The target is the protein-export protein SecB from Alphaproteobacteria.

Target sequence: MSDEGQEGAVGGGAEGQAAGNQPSLAIVRQYVKDISFENPNAPGSLDPDKGAPQIQLGVNIQARAGENSLYEVELRIEAKANHGEDTAFVVELVYGGLFQLKDFPADTIEMVCMIECPRLLFPFARRVISDVTRDGGYSPLLLDPIDFSALYRDHKNQMAAQQMPAGHA

Starting minibinder sequence: RIRVRILSLTDDSLELEIEIEGDDGSNYIIKIKIYVDKEKGIIFIEIEIYDKDTGTFKEYGIQYLFLNQSLQ

Computed backbone of the complex, before any changes:
């Protein structure tokens, strides 16, 4: 007898049978965990004569395993905007989601957390960054779509290639 | 007890592994991988903390740093 009372209330045969072989992903909650915006050289940095700043972008995806097939995935984005060596702005956002990854094979969990989860969170994170930079007086920074699948595959392929070669030189 | 191994070190990459055996019998492995993809202009750092007894991660993360990004 399962000790999870939710099963008992429904025609549980369906969930105890075929559903066990069908992976499912749900977003339980999503939230901004942290946001910072620094605009230390305003109003001078807003001078149109300075042109568009150069952006240095960092993206971090962090997953933490919880109980009951729950995973918290954080999408951290840092964008540093500069005119040469002068700072225009710095924005850092940590956008989180709590996901339920039901019936995924254990060896697929990492990929789901590093590819599918951040793909689902990214449009919201993009909007937050766009809004904050607009409020900072700049043309809004609207990040291009990120192909998390390609990044993950490139990362894993490059790591495998680098570790094997005795002739790495 | 703590054991550290460097699994790989090249001009463009580092992989190391830290094994931690706690006094309470807990067993964790921390894996750190750093790689520079010069062709695509990306630095990536992978860190995994995983429970050796269950074979699944407690935490997993990848950092992507994009070099020479254009503004848009």
């Amino acid at each position: 007898m399962s000790d999870e009372g939710q099963e008992g209330a429904v025609g549980g045969g369906a969930e105890g049978q075929a559903a066990g072989n069908q992976p499912s992903l749900a977003i339980v909650r999503q939230y901004v965990k942290d946001i910072s915006f620094e605009n230390p050289n305003a109003p001078g940095s807003l001078d149109p004569d300075k042109g568009a700043p150069q952006i240095q972008l960092g993206v971090n995806i962090q997953a933490r395993a919880g109980e009951n097939s729950l995973y918290e995935v954080e999408l951290r984005i840092e964008a540093k905007a500069n005119h040469g060596e002068d700072t225009a702005f710095v924005v850092e956002l940590v956008y989180g989601g709590l996901f339920q990854l039901k019936d995924f094979p254990a060896d697929t969990i990492e990929m789901v957390c590093m590819i599918e989860c951040p793909r689902l969170l990214f449009p919201f994170a993009r909007r937050v960054i766009s809004d904050v930079t607009r409020d900072g007086g700049y043309s809004p920074l609207l990040l291009d779509p990120i192909d998390f699948s390609a990044l993950y595959r490139d990362h894993k392929n490059q790591m495998a290639a680098q570790q094997m070669p005795a002739g790495h030189a | 007890r703590i054991r550290v191994r460097i699994l790989s070190l090249t001009d463009d990459s580092l992989e190391l592994e830290i094994e931690i055996e706690g006094d309470d019998g807990s067993n964790y492995i921390i894996k750190i991988k750093i790689y520079v993809d010069k062709e695509k202009g990306i630095i990536f750092i992978e860190i995994e903390i995983y429970d050796k007894d269950t074979g699944t991660f407690k935490e997993y993360g990848i950092q992507y740093l994009f070099l020479n990004q254009s503004l848009q």

All structures and binding effects described here were predicted by computation, and none was measured in a laboratory.

## Mutant 1: Tyr60Ile

Tyr60, on the binder's fifth strand, made a backbone hydrogen bond with SecB Ala63. Its side chain lay against the target's Glu110 and Met114 and hydrogen-bonded to Glu110 and Lys156.

Tyr60Ile outperformed the starting design in silico and became the template for further mutation. Isoleucine gave up the side-chain hydrogen bonds but kept the backbone bond and the packing, while binder Glu59 gained a hydrogen bond to SecB Gln62. A compact, β-branched residue probably suited this paired strand better.

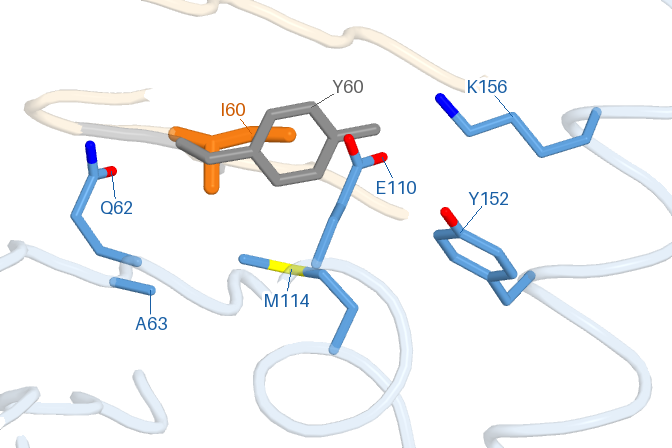
Tyr60Ile near SecB Ala63, Glu110, Met114 and Lys156, with the old side chain gray, the new one orange and target residues blue. Here and below, any dashes link polar atoms that lie close in one sampled model; the text counts only contacts that most of the models share.

## Mutant 2: Glu46Ile

On the binder's fourth strand, Glu46 formed a hydrogen bond with SecB His155 and a salt bridge with Lys156, although it also lay near the like-charged Glu110.

The mutation was expected to reduce affinity, so the template stayed as it was. Ile46 rested against His155 but could make neither polar interaction. These apparently mattered more than any relief from repulsion.

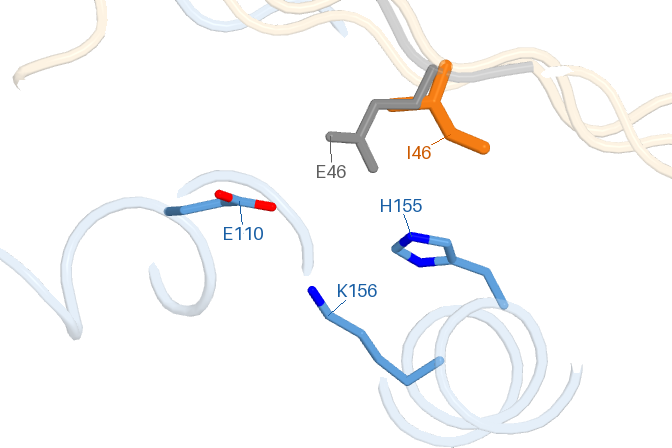
Glu46Ile with SecB Glu110, His155 and Lys156.

## Mutant 3: Lys58Trp + Gln63Leu

Both sites lay on the fifth strand. Lys58 bonded to SecB Ala65 through its backbone, and Gln63 lay against SecB Asn60 and hydrogen-bonded to it.

This mutant ranked lower than the template and was set aside. Trp58 preserved the backbone bond and added nothing, while Leu63 touched the target's Gly58 and Asn60 without a hydrogen bond. Binder Ile60 also lost contact with SecB Met114. Removing the polar partner of Asn60 was a plausible cause, but the tryptophan may have contributed.

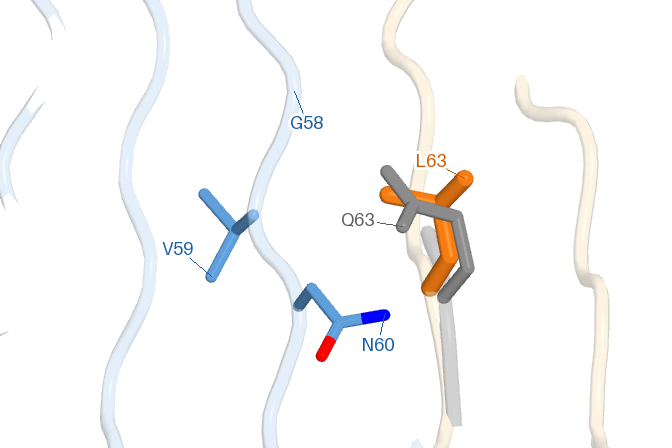
Gln63Leu with SecB Gly58, Val59 and Asn60.

## Mutant 4: Phe66Tyr

Further along the same strand, Phe66 paired its backbone with SecB Leu57 and set its ring among Leu57, Val59 and Leu151.

By the model, the mutant was less likely to bind, and phenylalanine was retained. Tyr66 only grazed Leu57 and Leu151, and the backbone bond disappeared. This hydrocarbon patch probably had no room or partner for a hydroxyl group, so the ring was displaced.

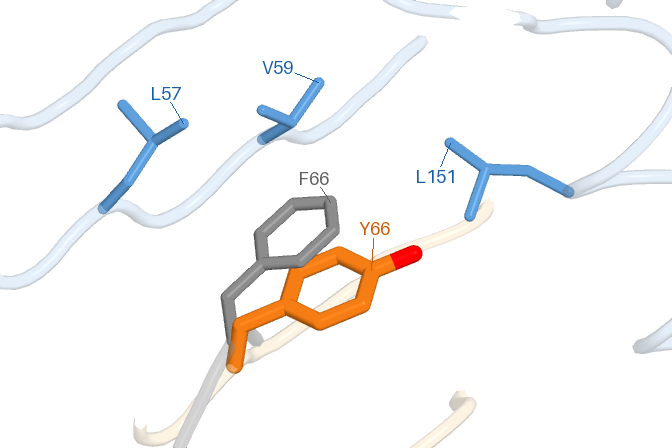
Phe66Tyr with SecB Leu57, Val59 and Leu151.

## Mutant 5: Glu48Leu

The only notable interaction of Glu48, on the binder's fourth strand, was a potentially repulsive approach to SecB Glu110.

Glu48Leu underperformed the template in silico and was dropped. Leucine made no lasting contact with the target, and binder Tyr35 lost its packing against SecB Met159. The contacts did not clearly explain the result, but removing a nearby like charge was not enough to help.

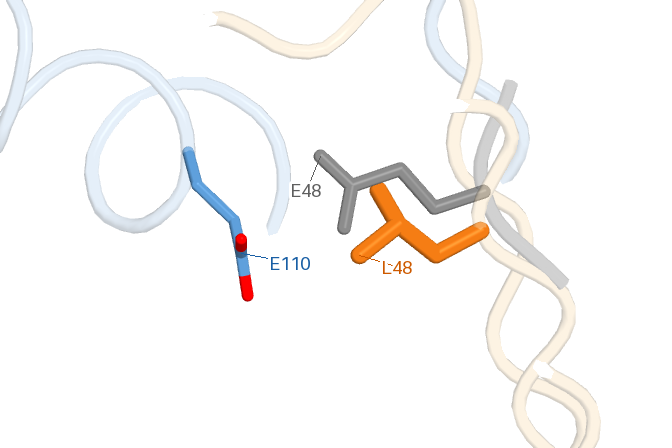
Glu48Leu with SecB Glu110.

## Mutant 6: Tyr35Phe + Ile62Leu

Tyr35, on the binder's third strand, hydrogen-bonded to SecB Gln158 and lay against Gln158, Met159 and Gln162. Ile62, on the fifth, paired with the backbone of SecB Ile61 and contacted Met114, Tyr152 and His155.

Together the mutations were predicted to reduce affinity, and neither was kept. Phe35 lost the hydrogen bond and the Met159 contact, and Leu62 no longer reached His155. Both the tyrosine hydroxyl and the branching of isoleucine may have mattered, though their effects could not be separated.

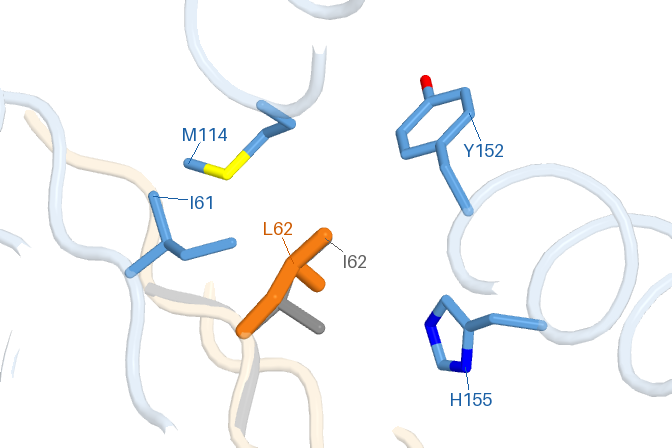
Ile62Leu with SecB Ile61, Met114, Tyr152 and His155.

## Mutant 7: Glu46Asp

This mutation shortened binder Glu46, the partner of SecB His155 and Lys156, by a methylene group while preserving its charge.

The mutant ranked lower, and glutamate remained. Asp46 kept the hydrogen bond and salt bridge and avoided SecB Glu110, and binder Glu48 gained a salt bridge to Lys156. The only contact lost was between binder Phe57 and Glu110, so the contacts offered little explanation. Glutamate's longer reach, or its greater tolerance of a strand, may have counted.

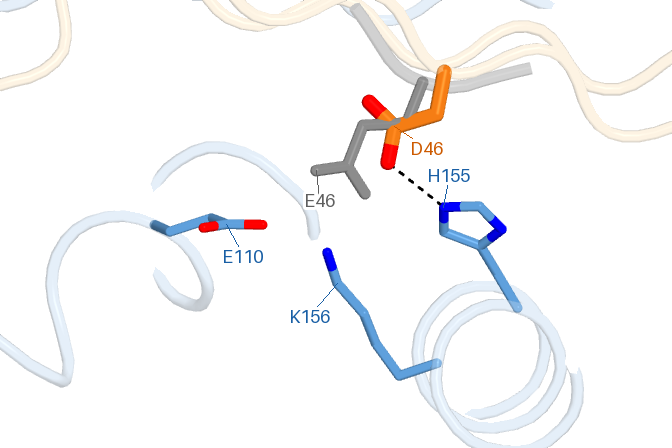
Glu46Asp with SecB Glu110, His155 and Lys156.

## Mutant 8: Lys33Phe + Phe44Tyr

Lys33, on the binder's third strand, touched SecB Met159 and placed its positive charge close to Lys156. Phe44, on the fourth, rested against SecB His155.

The pair was expected to enhance affinity, and this mutant became the template. Phe33 spread across His155, Gln158, Met159 and Gln162 on the target helix, while binder Tyr35 relinquished the last two. Tyr44 kept the His155 contact. Exchanging a repelled charge for a broad ring at position 33 was the likelier source of the gain, although neither mutation was tested alone.

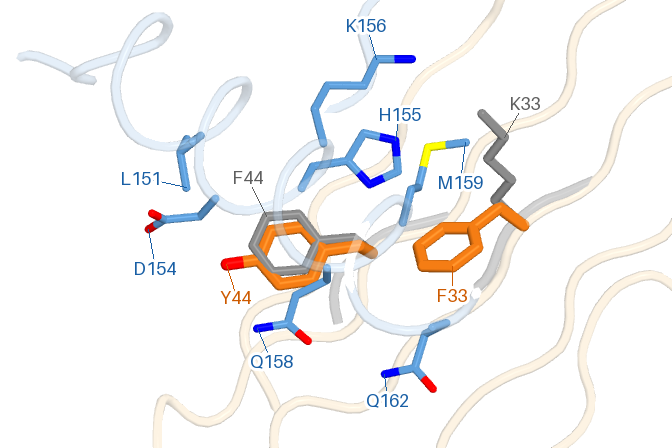
Lys33Phe + Phe44Tyr with SecB residues including His155, Lys156, Gln158, Met159 and Gln162.

## Mutant 9: Phe57Trp

On the binder's fifth strand, Phe57 bridged the target's strand residues Ala63, Ala65 and Tyr71 and its helical residues Ile109 and Glu110.

The mutant ranked about level with the template, which was retained. Trp57 kept the strand contacts and added SecB Arg64, but lost Ile109 and Glu110. The larger ring seemed merely to trade one surface for another.

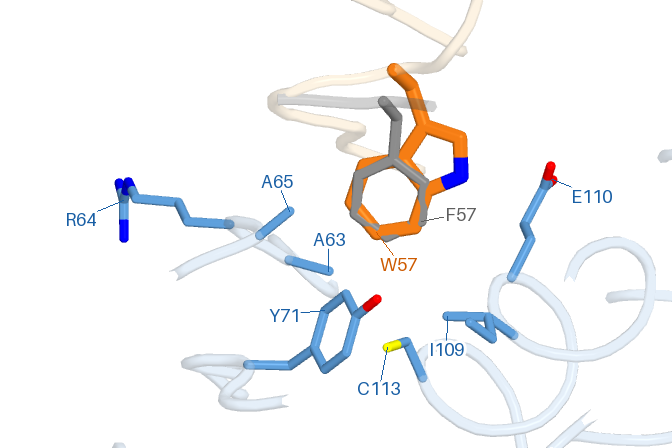
Phe57Trp with SecB residues including Ala63, Arg64, Ala65, Tyr71, Ile109 and Glu110.

## Mutant 10: Phe33Thr + Ile60Trp

In the template, Phe33 covered SecB His155, Gln158, Met159 and Gln162. Ile60 paired with SecB Ala63 and fitted against Glu110 and Met114.

This combination underperformed by a wide margin in silico and was discarded. Thr33 reached only Met159. Trp60 added contact with SecB Ile109 and a hydrogen bond to Glu110, but binder Phe57 lost its packing against Glu110, and Glu59 its packing against Gln62. Lost coverage at position 33, crowding at position 60, or both could have been responsible. Crowding would agree with the earlier preference for isoleucine over tyrosine.

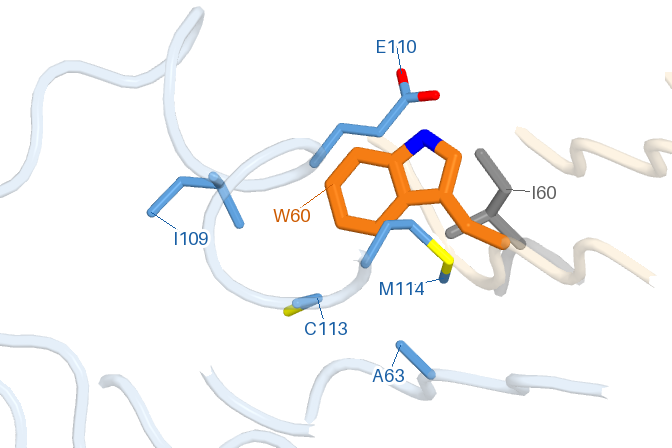
Ile60Trp with SecB Ala63, Ile109, Glu110, Cys113 and Met114.

## Mutant 11: Leu65Ile + Asn68Gln

Leu65, on the binder's fifth strand, only brushed SecB Leu57 and Gly58. Asn68, in the following loop, had no persistent partner on the target.

Predicted affinity was essentially unchanged, and the mutations were not adopted. Ile65 lightly touched SecB Gln56, Leu57 and Gly58, and Gln68 skimmed Ile55. These conservative changes probably lay too far toward the periphery to matter.

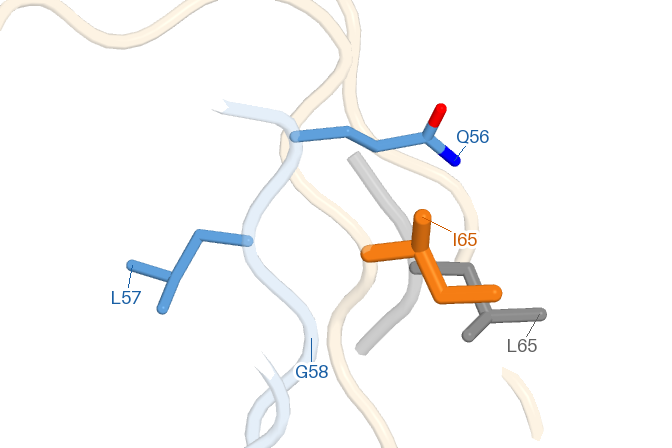
Leu65Ile with SecB Gln56, Leu57 and Gly58.

## Mutant 12: Gly61Thr + Tyr64Met

Gly61 made only glancing contact with SecB Ile61, Gln62 and Met114. On the same binder strand, Tyr64 paired with SecB Val59, lay against Ile61 and Leu151, and hydrogen-bonded to the backbone of Tyr152.

The model judged this mutant far less likely to bind, and the template stood. Thr61 gained a hydrogen bond to SecB Gln62. Met64 kept the strand pairing and the Leu151 contact but lost both Ile61 and the bond to Tyr152. The tyrosine had linked the target's strand to its helix, so its removal was the more probable cause, though a penalty from threonine could not be excluded.

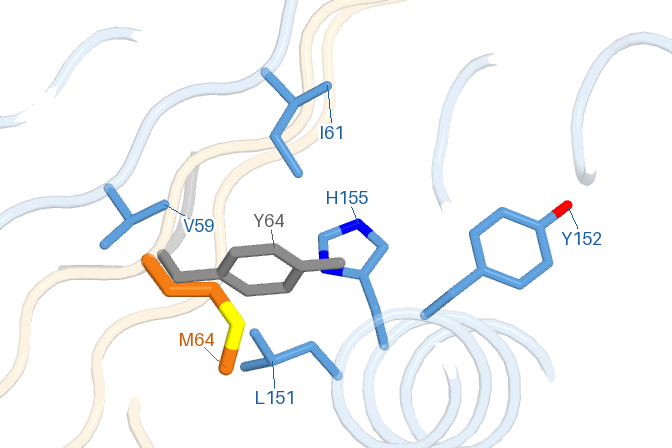
Tyr64Met with SecB Val59, Ile61, Leu151, Tyr152 and His155.

## Mutant 13: Glu59Tyr + Leu71Met

Glu59, on the binder's fifth strand, lay along SecB Gln62 and Arg64, with a hydrogen bond to the former and a salt bridge to the latter. Leu71, in the binder's tail, had no stable target contact in this template.

The mutant ranked lower and was not carried forward. Tyr59 reproduced the packing and the hydrogen bond but not the salt bridge, and Met71 found no partner. Loss of the charge pair with Arg64 was the simplest explanation.

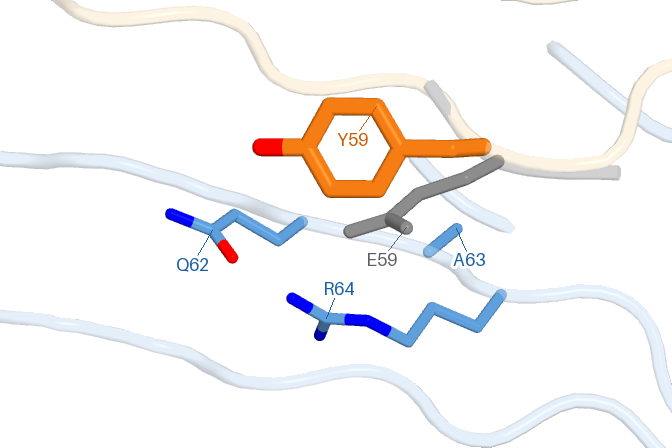
Glu59Tyr with SecB Gln62, Ala63 and Arg64.

## Mutant 14: Gln69Pro + Ser70Ile

Gln69 and Ser70 lay in the binder's C-terminal loop, and neither engaged the target consistently.

This mutant outperformed the template in silico and replaced it. Pro69 settled against SecB Gln54, and Ile70 both contacted Ile55 and formed a backbone hydrogen bond with it. Binder Gln72 also reached SecB Leu141. Proline may have restrained the tail while isoleucine extended the pairing along the target strand, but their separate contributions were unknown.

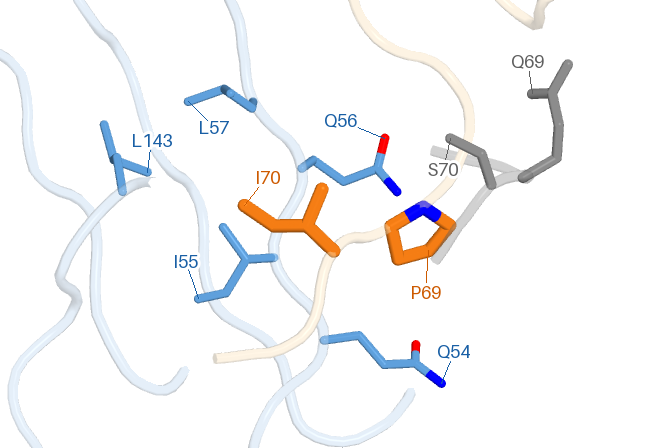
Gln69Pro + Ser70Ile near SecB Gln54, Ile55, Gln56, Leu57 and Leu143, with the old binder superimposed on the new pose.

## Mutant 15: Lys58Ile + Gly61Asn

On the binder's fifth strand, Lys58 contributed only its backbone bond to SecB Ala65, and Gly61 sat at the margin of SecB Ile61 and Gln62.

The mutant performed comparably in silico, leaving the template unchanged. Ile58 preserved the backbone bond, and Asn61 lay against Gln62 and hydrogen-bonded to it. The added bond brought no evident benefit, perhaps because it only replaced bonds to water.

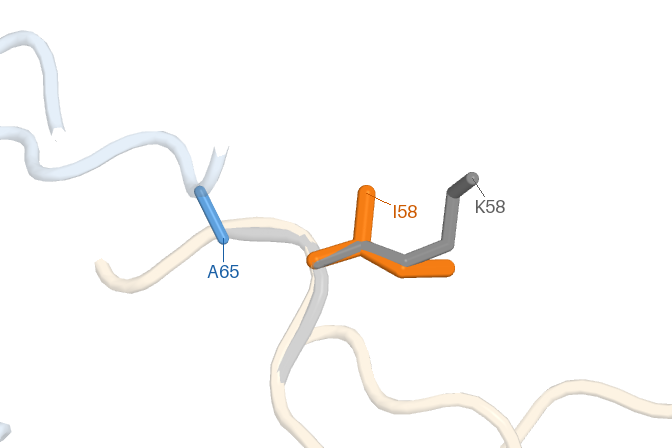
Lys58Ile with SecB Ala65.

## The final design and what SecB favors

The best design was mutant 14, which carried Lys33Phe + Phe44Tyr + Tyr60Ile + Gln69Pro + Ser70Ile. It ranked far higher than the starting design, and its interface was predicted with confidence.

Final sequence: RIRVRILSLTDDSLELEIEIEGDDGSNYIIKIFIYVDKEKGIIYIEIEIYDKDTGTFKEIGIQYLFLNPILQ

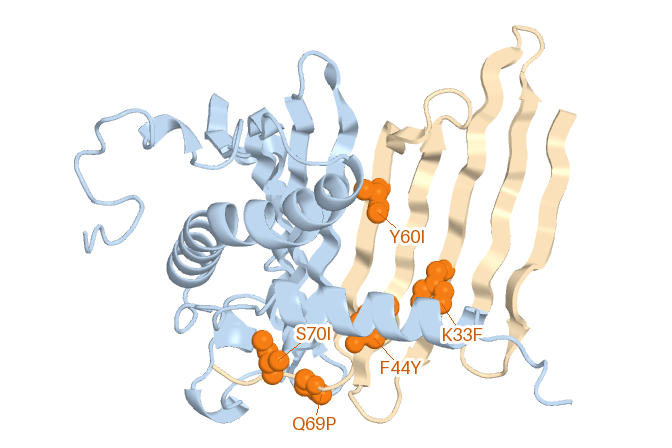
The whole final complex, with SecB pale blue, the binder pale orange and side chains that differ from the start shown as orange spheres.

The predictions favored a binder strand paired with SecB from Ala65 to Leu57, through the backbones of binder residues 58, 60, 62, 64 and 66, with Pro69 and Ile70 extending the contact to the target's Gln54 and Ile55. Along this strand the preferred side chains were largely hydrophobic and closely fitted: an aromatic ring at 57, isoleucine at 60 and 62 beside SecB Met114, tyrosine at 64 reaching the backbone of SecB Tyr152, and phenylalanine at 66 among SecB Leu57, Val59 and Leu151.

Against the target helix from His155 to Gln162, the model favored aromatic residues at binder positions 33, 35 and 44. It also preferred to keep the polar pairs of binder Glu46 with SecB His155 and Lys156, Glu59 with Arg64, and Gln63 with Asn60. The preferences at 33, 35, 44, 59, 62, 63, 64, 69 and 70 rested on paired mutations and were therefore less certain.

The predictions argued against a hydroxyl on the ring at binder position 66, bulky aromatics at 60, isoleucine or aspartate at 46, leucine at 48, and probably a positive charge at 33. The substitutions tested at 65 and 68, and isoleucine at 58 with asparagine at 61, made little computed difference.